The target is large ribosomal subunit protein uL18.

Target sequence: MITKIDKNKVRKKRHARVRSKISGTESRPRLNVFRSNKNIYAQIIDDVNGVTLASASNLDKDFGSAESKVDAASKVGELVAKRASEKGITSVTFDRGGYLYHGRVKALAEAARENGLEF

Starting antibody Fv, numbered sequentially along each chain: VH: QVQLVQSGAEVKKPGSSVKVSCKASGYTSSKGAISWVRQAPGQGLEYLGIIILRFGIANYNEKFKGRVTITADKSTSTAYMELSSLRSEDTAVYYCARLIVVPGVEHGDREVWGQGTMVTVSS VL: DVVMTQSPLSLPVTLGQPASISCRSSQSLLDSGGNNLLYWFQQRPGQSPRRLIYEASNRDSGVPDRFSGSGSGTDFTLKISRVEAEDVGVYYCMQGLTSIRTFGQGTKLEIK

Predicted complex (target, then binder):
Amino acid sequence: MITKIDKNKVRKKRHARVRSKISGTESRPRLNVFRSNKNIYAQIIDDVNGVTLASASNLDKDFGSAESKVDAASKVGELVAKRASEKGITSVTFDRGGYLYHGRVKALAEAARENGLEF
Amino acid sequence: QVQLVQSGAEVKKPGSSVKVSCKASGYTSSKGAISWVRQAPGQGLEYLGIIILRFGIANYNEKFKGRVTITADKSTSTAYMELSSLRSEDTAVYYCARLIVVPGVEHGDREVWGQGTMVTVSS
Amino acid sequence: DVVMTQSPLSLPVTLGQPASISCRSSQSLLDSGGNNLLYWFQQRPGQSPRRLIYEASNRDSGVPDRFSGSGSGTDFTLKISRVEAEDVGVYYCMQGLTSIRTFGQGTKLEIK
Repeated sequence: MITKIDKNKVRKKRHARVRSKISGTESRPRLNVFRSNKNIYAQIIDDVNGVTLASASNLDKDFGSAESKVDAASKVGELVAKRASEKGITSVTFDRGGYLYHGRVKALAEAARENGLEF
Repeated sequence: QVQLVQSGAEVKKPGSSVKVSCKASGYTSSKGAISWVRQAPGQGLEYLGIIILRFGIANYNEKFKGRVTITADKSTSTAYMELSSLRSEDTAVYYCARLIVVPGVEHGDREVWGQGTMVTVSS
Repeated sequence: DVVMTQSPLSLPVTLGQPASISCRSSQSLLDSGGNNLLYWFQQRPGQSPRRLIYEASNRDSGVPDRFSGSGSGTDFTLKISRVEAEDVGVYYCMQGLTSIRTFGQGTKLEIK
């Protein structure tokens, strides 16, 4: 049985729907998390204007030391929260970057909230 | 249990200033934020601003910018709200409030309020 | 500013009967992550406000299950399925969309 539906168009619509991303605005920017095997990154993004308002990582020049990858993630969360607050940003929409909410991602998010980000 | 304990009631003259304190009791964390909200007699709630305790960084409701100053003393776990150039319309109960992060919950927190501080502005 | 409008402003209710409070915002409170940034507070006479509901529909710990929140976007409702004497007070909605929050005018619930 052969369907006349454009399967490529249906697949593209489904992929766009599945790939719908959390979006940030100037008033409520997106807190984005990205991690690699050794490093973790956080960004505060205004997607409407296409700008990064604040960022932090364990590779930053002023990043101290950390006892573990989870501790480093916690310190990155703290640092990004500080930098966001310096720009008057406390309300964000959290984008865990497709990662599960545990381990380093959880540590970053909890530290960000404990240091004044609301999400 | 965490409590926020505020300073006592004050009576002020127009044109003067008032400084209300808010001290965390029952734990010693220097982390988090303190919000300030006021309520004029028989009126609703109005947000004044917020301070991030660890960094001392404050953000203000634009309506009050220039008259309100929010500060913190990390060594005593105390936040302060100072309102200057007082008017009779500033007569209100002033509250502090804090969000406490619930560990392990992606979108969880708990909110704690101080008992309120009555500030009366009369000539 | 995000304007929050409550109705009714005064709500006399017979003990044991349901109550319903409406809140409308001037902007959608639905963020891109699918969360409605709407919060409900209760203020009993002579007391500080207490948060009841976060993100439109989630009860805070210790809040009785007779309280429920619903709605999305710009229109929200707080319901009390069976009013008790301890529910007397003023109820406020609040938006969490912006860093500086705004509240509705309040709804005074009284037992008639």

None of these binders has been made or assayed; structures and binding effects alike are predictions.

## Candidate 1

With light p.Leu97Val, the binder is expected to bind far less tightly than the starting design, which remains the reference. Leu97, in CDR-L3, hydrogen-bonds through its backbone to target Ser91, whereas the variant cannot be placed reliably. Valine branches close to the backbone and may distort this loop.

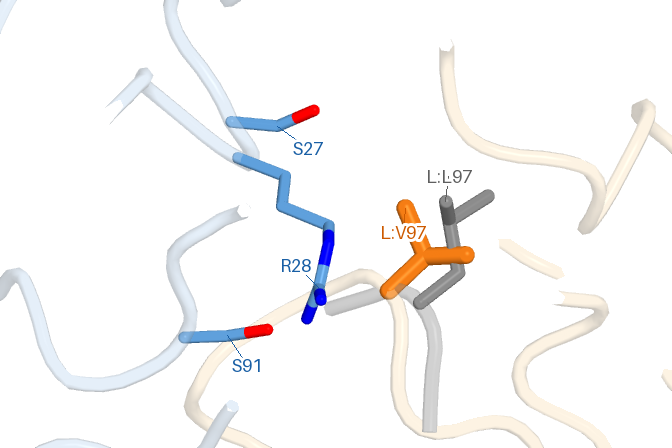
Light p.Leu97Val near target Ser27, Arg28 and Ser91, with the old side chain gray, the new one orange and target residues blue. Only one of the repeated predictions is pictured each time, with dashes for its possible hydrogen bonds; only those that persist from model to model count as bonds in the text.

## Candidate 2

Heavy p.Ile52Trp sends predicted binding far below the reference. Ile52, in CDR-H2, rests against target Asn115. No dependable complex emerges with tryptophan, whose rigid ring system is plausibly too large for this site.

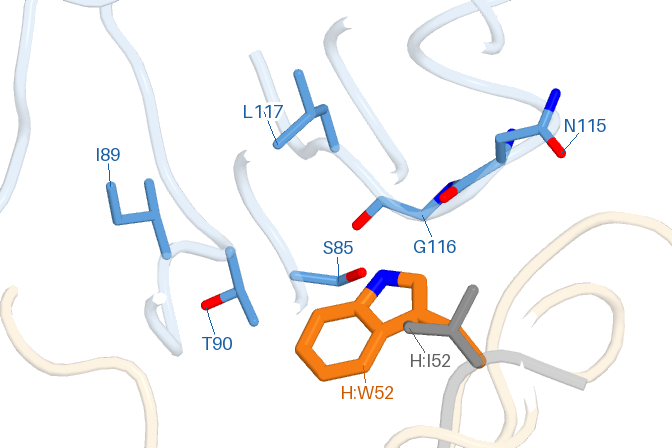
Heavy p.Ile52Trp near target Ser85, Ile89, Asn115 and Gly116.

## Candidate 3

The modelled grip of the variant with heavy p.Ile57Arg, p.Gly104Arg and p.Glu106Val and light p.Ser32Asn loosens greatly. In the reference, heavy Ile57 lies against target Ser85 and Glu86, heavy Gly104 hydrogen-bonds to target Glu110, heavy Glu106 pairs with target Arg96, and light Ser32 bonds to target Ser23. Valine cannot keep that charge pair, but the variant's placement is uncertain and no single cause can be assigned.

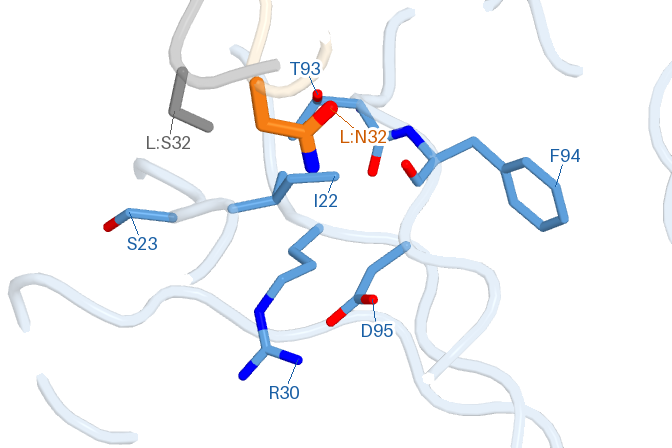
Light p.Ser32Asn, overlaid on the reference pose, near target Ile22, Ser23 and Thr93.

## Candidate 4

The predicted effect of light p.Leu97Tyr on binding is strongly positive, and this candidate becomes the reference. Where leucine offers a backbone hydrogen bond to target Ser91, tyrosine makes one to target Arg28 and also lies against that residue. An aromatic ring suits arginine's flat, charged group, which may explain the gain. Light Gly96 also gains a bond to target Arg28, while heavy Ile57 and Asn59 add contacts with target Lys82 and Ser85, respectively.

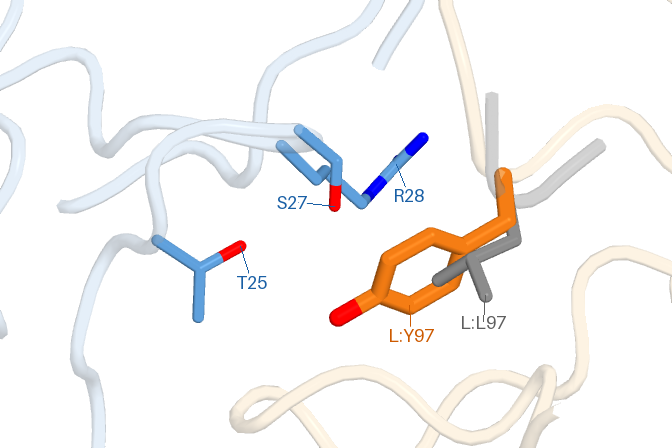
Light p.Leu97Tyr near target Thr25, Ser27 and Arg28.

## Candidate 5

With light p.Ser32Ile, the binder is expected to bind less tightly than the reference. This CDR-L1 serine touches target Ile22 and Ser23 and hydrogen-bonds to the latter's backbone; isoleucine keeps only the Ile22 contact. The missing hydroxyl probably matters, although heavy-chain contacts with target Lys82, Ser85 and Glu118 also lapse.

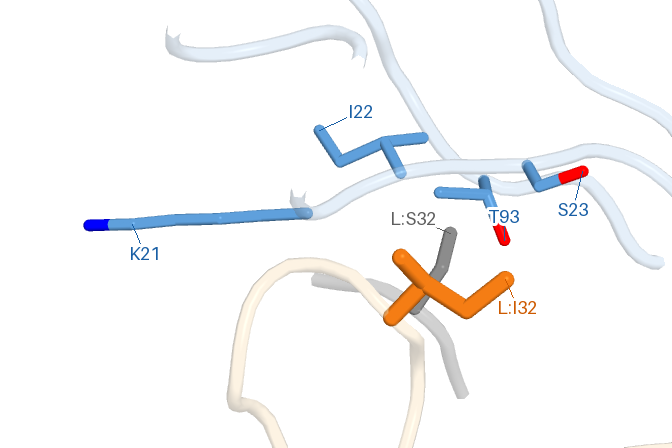
Light p.Ser32Ile near target Lys21, Ile22 and Ser23.

## Candidate 6

Heavy p.Phe55Asp with light p.Arg101Pro takes predicted binding sharply down from the reference, leaving no trustworthy pose. Heavy Phe55 covers target Glu78, Lys82 and Asn115, while light Arg101 bonds to target Ser91 and forms a salt bridge with Glu118. Either mutation could be responsible: aspartate brings negative charge near a glutamate, and proline removes a positive charge while constraining the backbone.

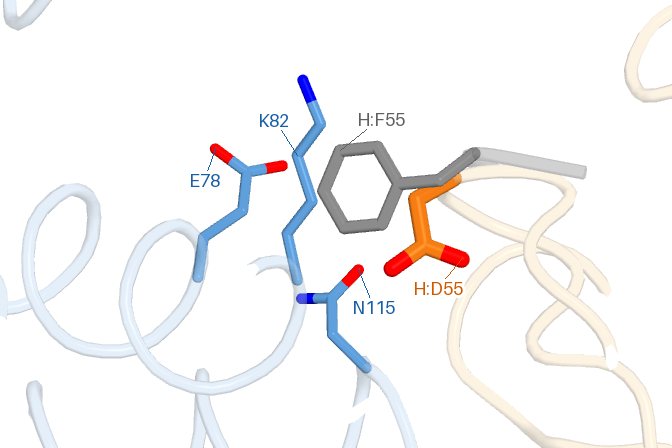
Heavy p.Phe55Asp, overlaid on the reference pose, near target Glu78, Lys82 and Asn115.

## Candidate 7

With heavy p.Asn59His and p.Val101Glu and light p.Asp31Glu and p.Ser32Glu, the computed grip loosens markedly. In the reference, heavy Asn59 bonds to target Ser85, heavy Val101 sits against target Arg113 and Glu114, and light Asp31 and Ser32 engage target Arg28 and Ser23, respectively. The new contacts are unresolved, but repulsion between heavy Glu101 and target Glu114 is one possible cost.

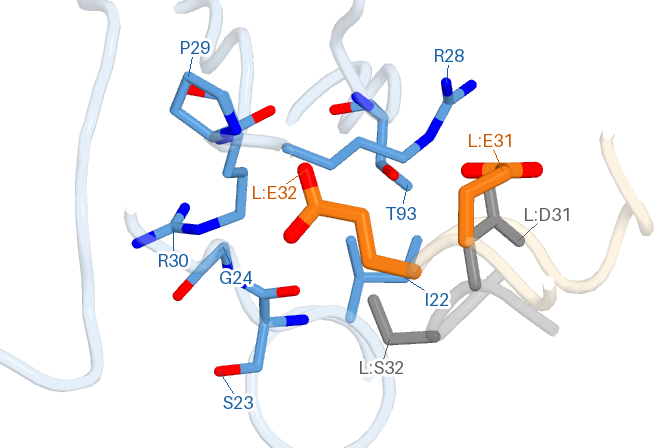
Light p.Ser32Glu and p.Asp31Glu, overlaid on the reference pose, near target Ser23, Arg28 and Thr93.

## Candidate 8

The effect of heavy p.Gly104Asn with light p.Gly96Asn, p.Thr98Gln and p.Ser99Leu on predicted binding is strongly negative. The original light residues all hydrogen-bond to target Ser91, with light Ser99 also bonding to target Thr90, and heavy Gly104 bonds to target Glu110. The variant finds no convincing arrangement, perhaps because it gives up both glycine flexibility and the serine hydroxyl.

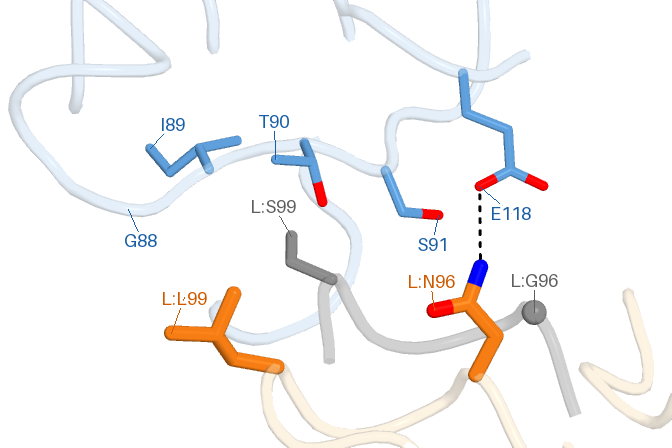
Light p.Ser99Leu and p.Gly96Asn near target Thr90, Ser91 and Glu118.

## Candidate 9

With light p.Asn35Arg and p.Leu37Gln, the binder is expected to bind more tightly, and both CDR-L1 mutations enter the reference. Light Arg35 grazes target Phe119, where asparagine has no lasting contact, and light Gln37 meets target Arg28 as leucine does. Light Asp31 gains packing against target Arg28 but loses its bond to target Thr93. These small changes do not clearly explain the improvement.

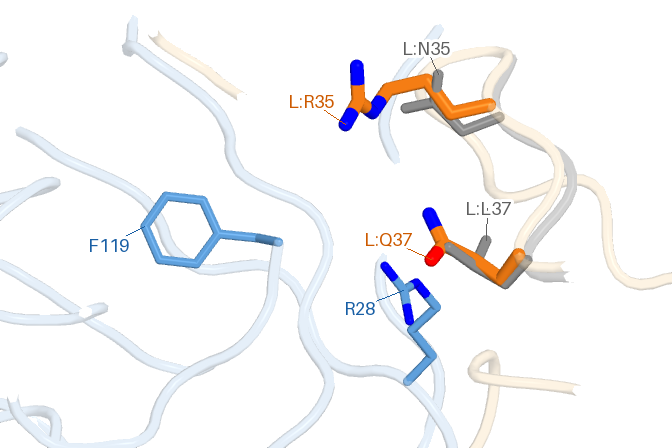
Light p.Leu37Gln and p.Asn35Arg near target Arg28 and Phe119.

## Candidate 10

Heavy p.Gly32Ser, p.Phe55Met and p.Gly104Tyr with light p.Ser32Tyr leave predicted binding far below the reference. Heavy Gly32 and Gly104 make backbone bonds to target Glu114 and Glu110, respectively, heavy Phe55 supplies aromatic packing, and light Ser32 bonds to target Ser23. Tyrosines replacing such small residues may crowd the interface, though there is no reliable structure to check.

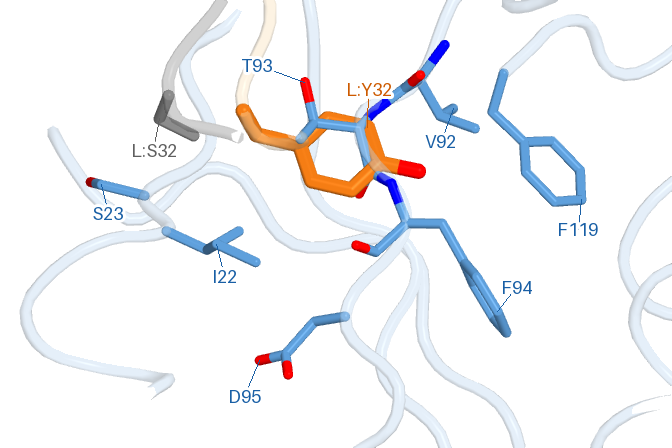
Light p.Ser32Tyr, overlaid on the reference pose, near target Ile22, Ser23 and Thr93.

## Candidate 11

The modelled grip of the variant with heavy p.Gly32Asn and p.Val102Ile and light p.Asp31Glu and p.Arg101Lys tightens, making it the reference. Light Glu31 keeps the salt bridge to target Arg28 and, probably through its longer reach, adds packing and a hydrogen bond with target Thr93. Light Lys101 preserves arginine's links to target Ser91 and Glu118.

Heavy Asn32 loses the backbone bond to target Glu114, and heavy Ile102 only brushes target Glu110. Elsewhere, heavy His107 gains contacts with target Phe94 and Arg113. The credit belongs to the mutations as a set.

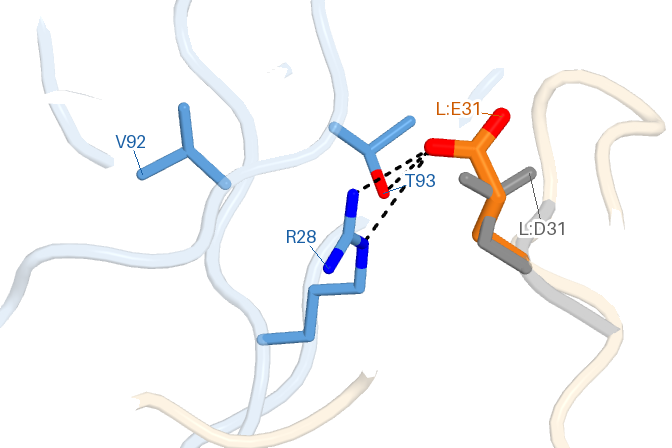
Light p.Asp31Glu near target Arg28, Val92 and Thr93.

## Candidate 12

The predicted effect of heavy p.Pro103Tyr, p.Glu106Met and p.His107Lys with light p.Thr98Glu on binding is negative. In CDR-H3, Glu106 pairs with target Arg96, and His107 lies against target Phe94 and Phe119; neither replacement holds a stable contact. Heavy Tyr103 merely skims the target, while light Glu98 retains the backbone bond to target Ser91. Lost charge pairing and ring packing are therefore the likelier causes.

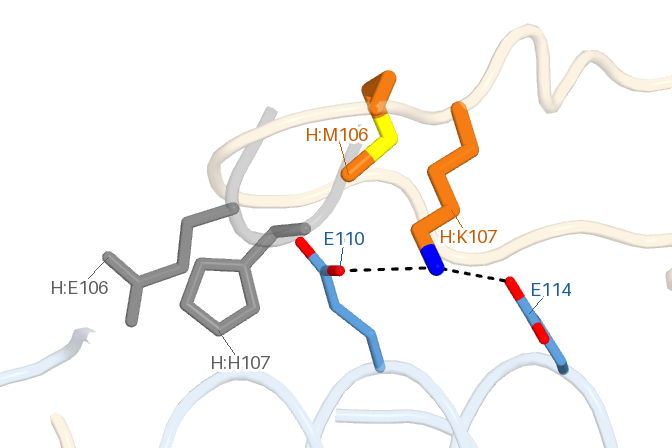
Heavy p.His107Lys and p.Glu106Met near target Glu110 and Glu114, with the reference overlaid on the new pose.

## Candidate 13

With heavy p.Ile52Arg and p.Ile102Thr and light p.Glu31Thr and p.Gly96Ile, the binder is expected to bind far less tightly. Light Thr31 gives up the salt bridge to target Arg28, and light Ile96 loses the backbone bonds to target Arg28 and Ser91. Heavy Arg52 engages target Gly116 instead of Asn115. The binder shifts and sheds CDR-H3 contacts with target Glu110, Arg113 and Glu114, suggesting disruption across both chains.

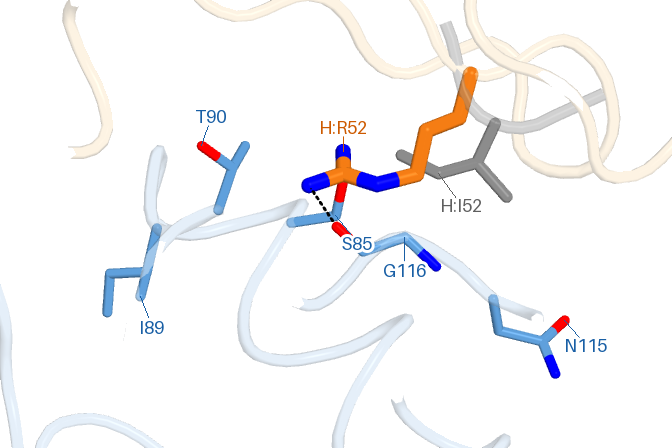
Heavy p.Ile52Arg near target Ser85, Asn115 and Gly116.

## Candidate 14

Heavy p.Arg54Phe, p.Pro103Tyr and p.Gly108Tyr with light p.Gly96Gln bring computed binding steeply down from the reference. Heavy Phe54 cannot keep the salt bridge to target Glu78, and heavy Tyr108 loses glycine's backbone bond to target Arg113. Neither tyrosine finds a steady partner. Because light Gln96 retains its backbone bonds and adds contact with target Glu118, the heavy mutations seem the more probable cause.

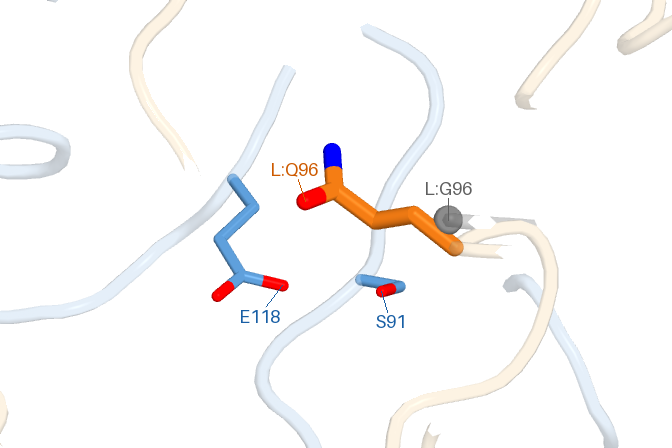
Light p.Gly96Gln near target Ser91 and Glu118.

## Candidate 15

The predicted grip of the light p.Lys101Gln variant loosens greatly. Lysine hydrogen-bonds to target Ser91 and forms a salt bridge with target Glu118, which neutral glutamine scarcely reaches. Heavy Ile52 and Val101 also lose their packing. Since both arginine and lysine sustain the bridge, positive charge here appears to anchor the wider interface.

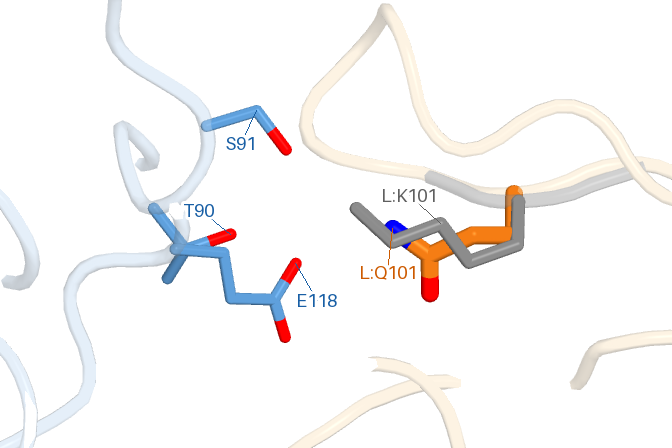
Light p.Lys101Gln near target Thr90, Ser91 and Glu118.

## Candidate 16

The effect of heavy p.Asn32Ser on predicted binding is roughly neutral, and the reference stands. This CDR-H1 asparagine only grazes target Glu114, and serine has no persistent contact, so the exchange probably sacrifices little.

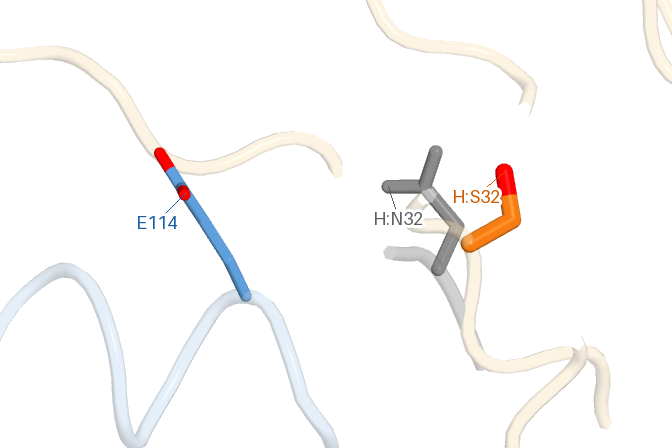
Heavy p.Asn32Ser near target Glu114.

## What the predictions favor

Candidate 11 ranks highest, with predicted binding far above the starting design and a confidently modelled interface. It carries heavy p.Gly32Asn and p.Val102Ile, and light p.Asp31Glu, p.Asn35Arg, p.Leu37Gln, p.Leu97Tyr and p.Arg101Lys.

Final sequence: VH: QVQLVQSGAEVKKPGSSVKVSCKASGYTSSKNAISWVRQAPGQGLEYLGIIILRFGIANYNEKFKGRVTITADKSTSTAYMELSSLRSEDTAVYYCARLIVIPGVEHGDREVWGQGTMVTVSS VL: DVVMTQSPLSLPVTLGQPASISCRSSQSLLESGGRNQLYWFQQRPGQSPRRLIYEASNRDSGVPDRFSGSGSGTDFTLKISRVEAEDVGVYYCMQGYTSIKTFGQGTKLEIK

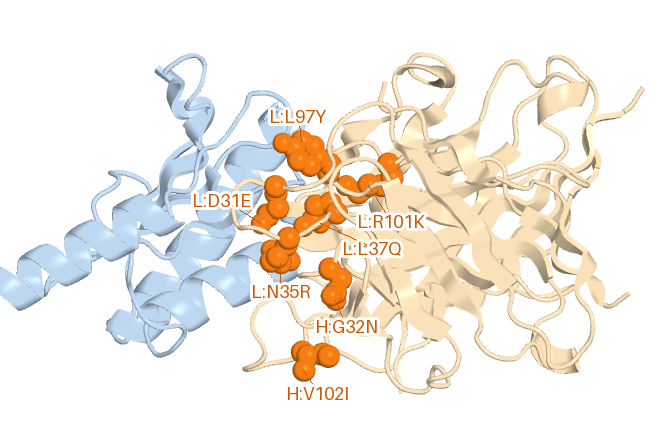
The final complex, with the target pale blue, the binder pale orange and side chains that differ from the start as orange spheres.

On the light chain, single mutations give the clearest preferences: tyrosine at 97 against target Arg28, a positive side chain at 101 opposite target Glu118, and a small hydrogen-bonding serine at 32 beside target Ser23. Combined mutations suggest, less firmly, keeping an acid at light 31 for target Arg28 and preserving the CDR-L3 bonds to target Thr90 and Ser91.

On the heavy chain, the models favor hydrophobic Ile52, Phe55, Ile57 and Val101 against the target's helices, Arg54 and Glu106 opposite complementary charges, His107 against the target's phenylalanines, and glycines at 104 and 108. Except for Ile52, this evidence comes from grouped mutations. The predictions argue against tryptophan at heavy 52, valine at light 97, isoleucine at light 32, and removing the charge at light 101.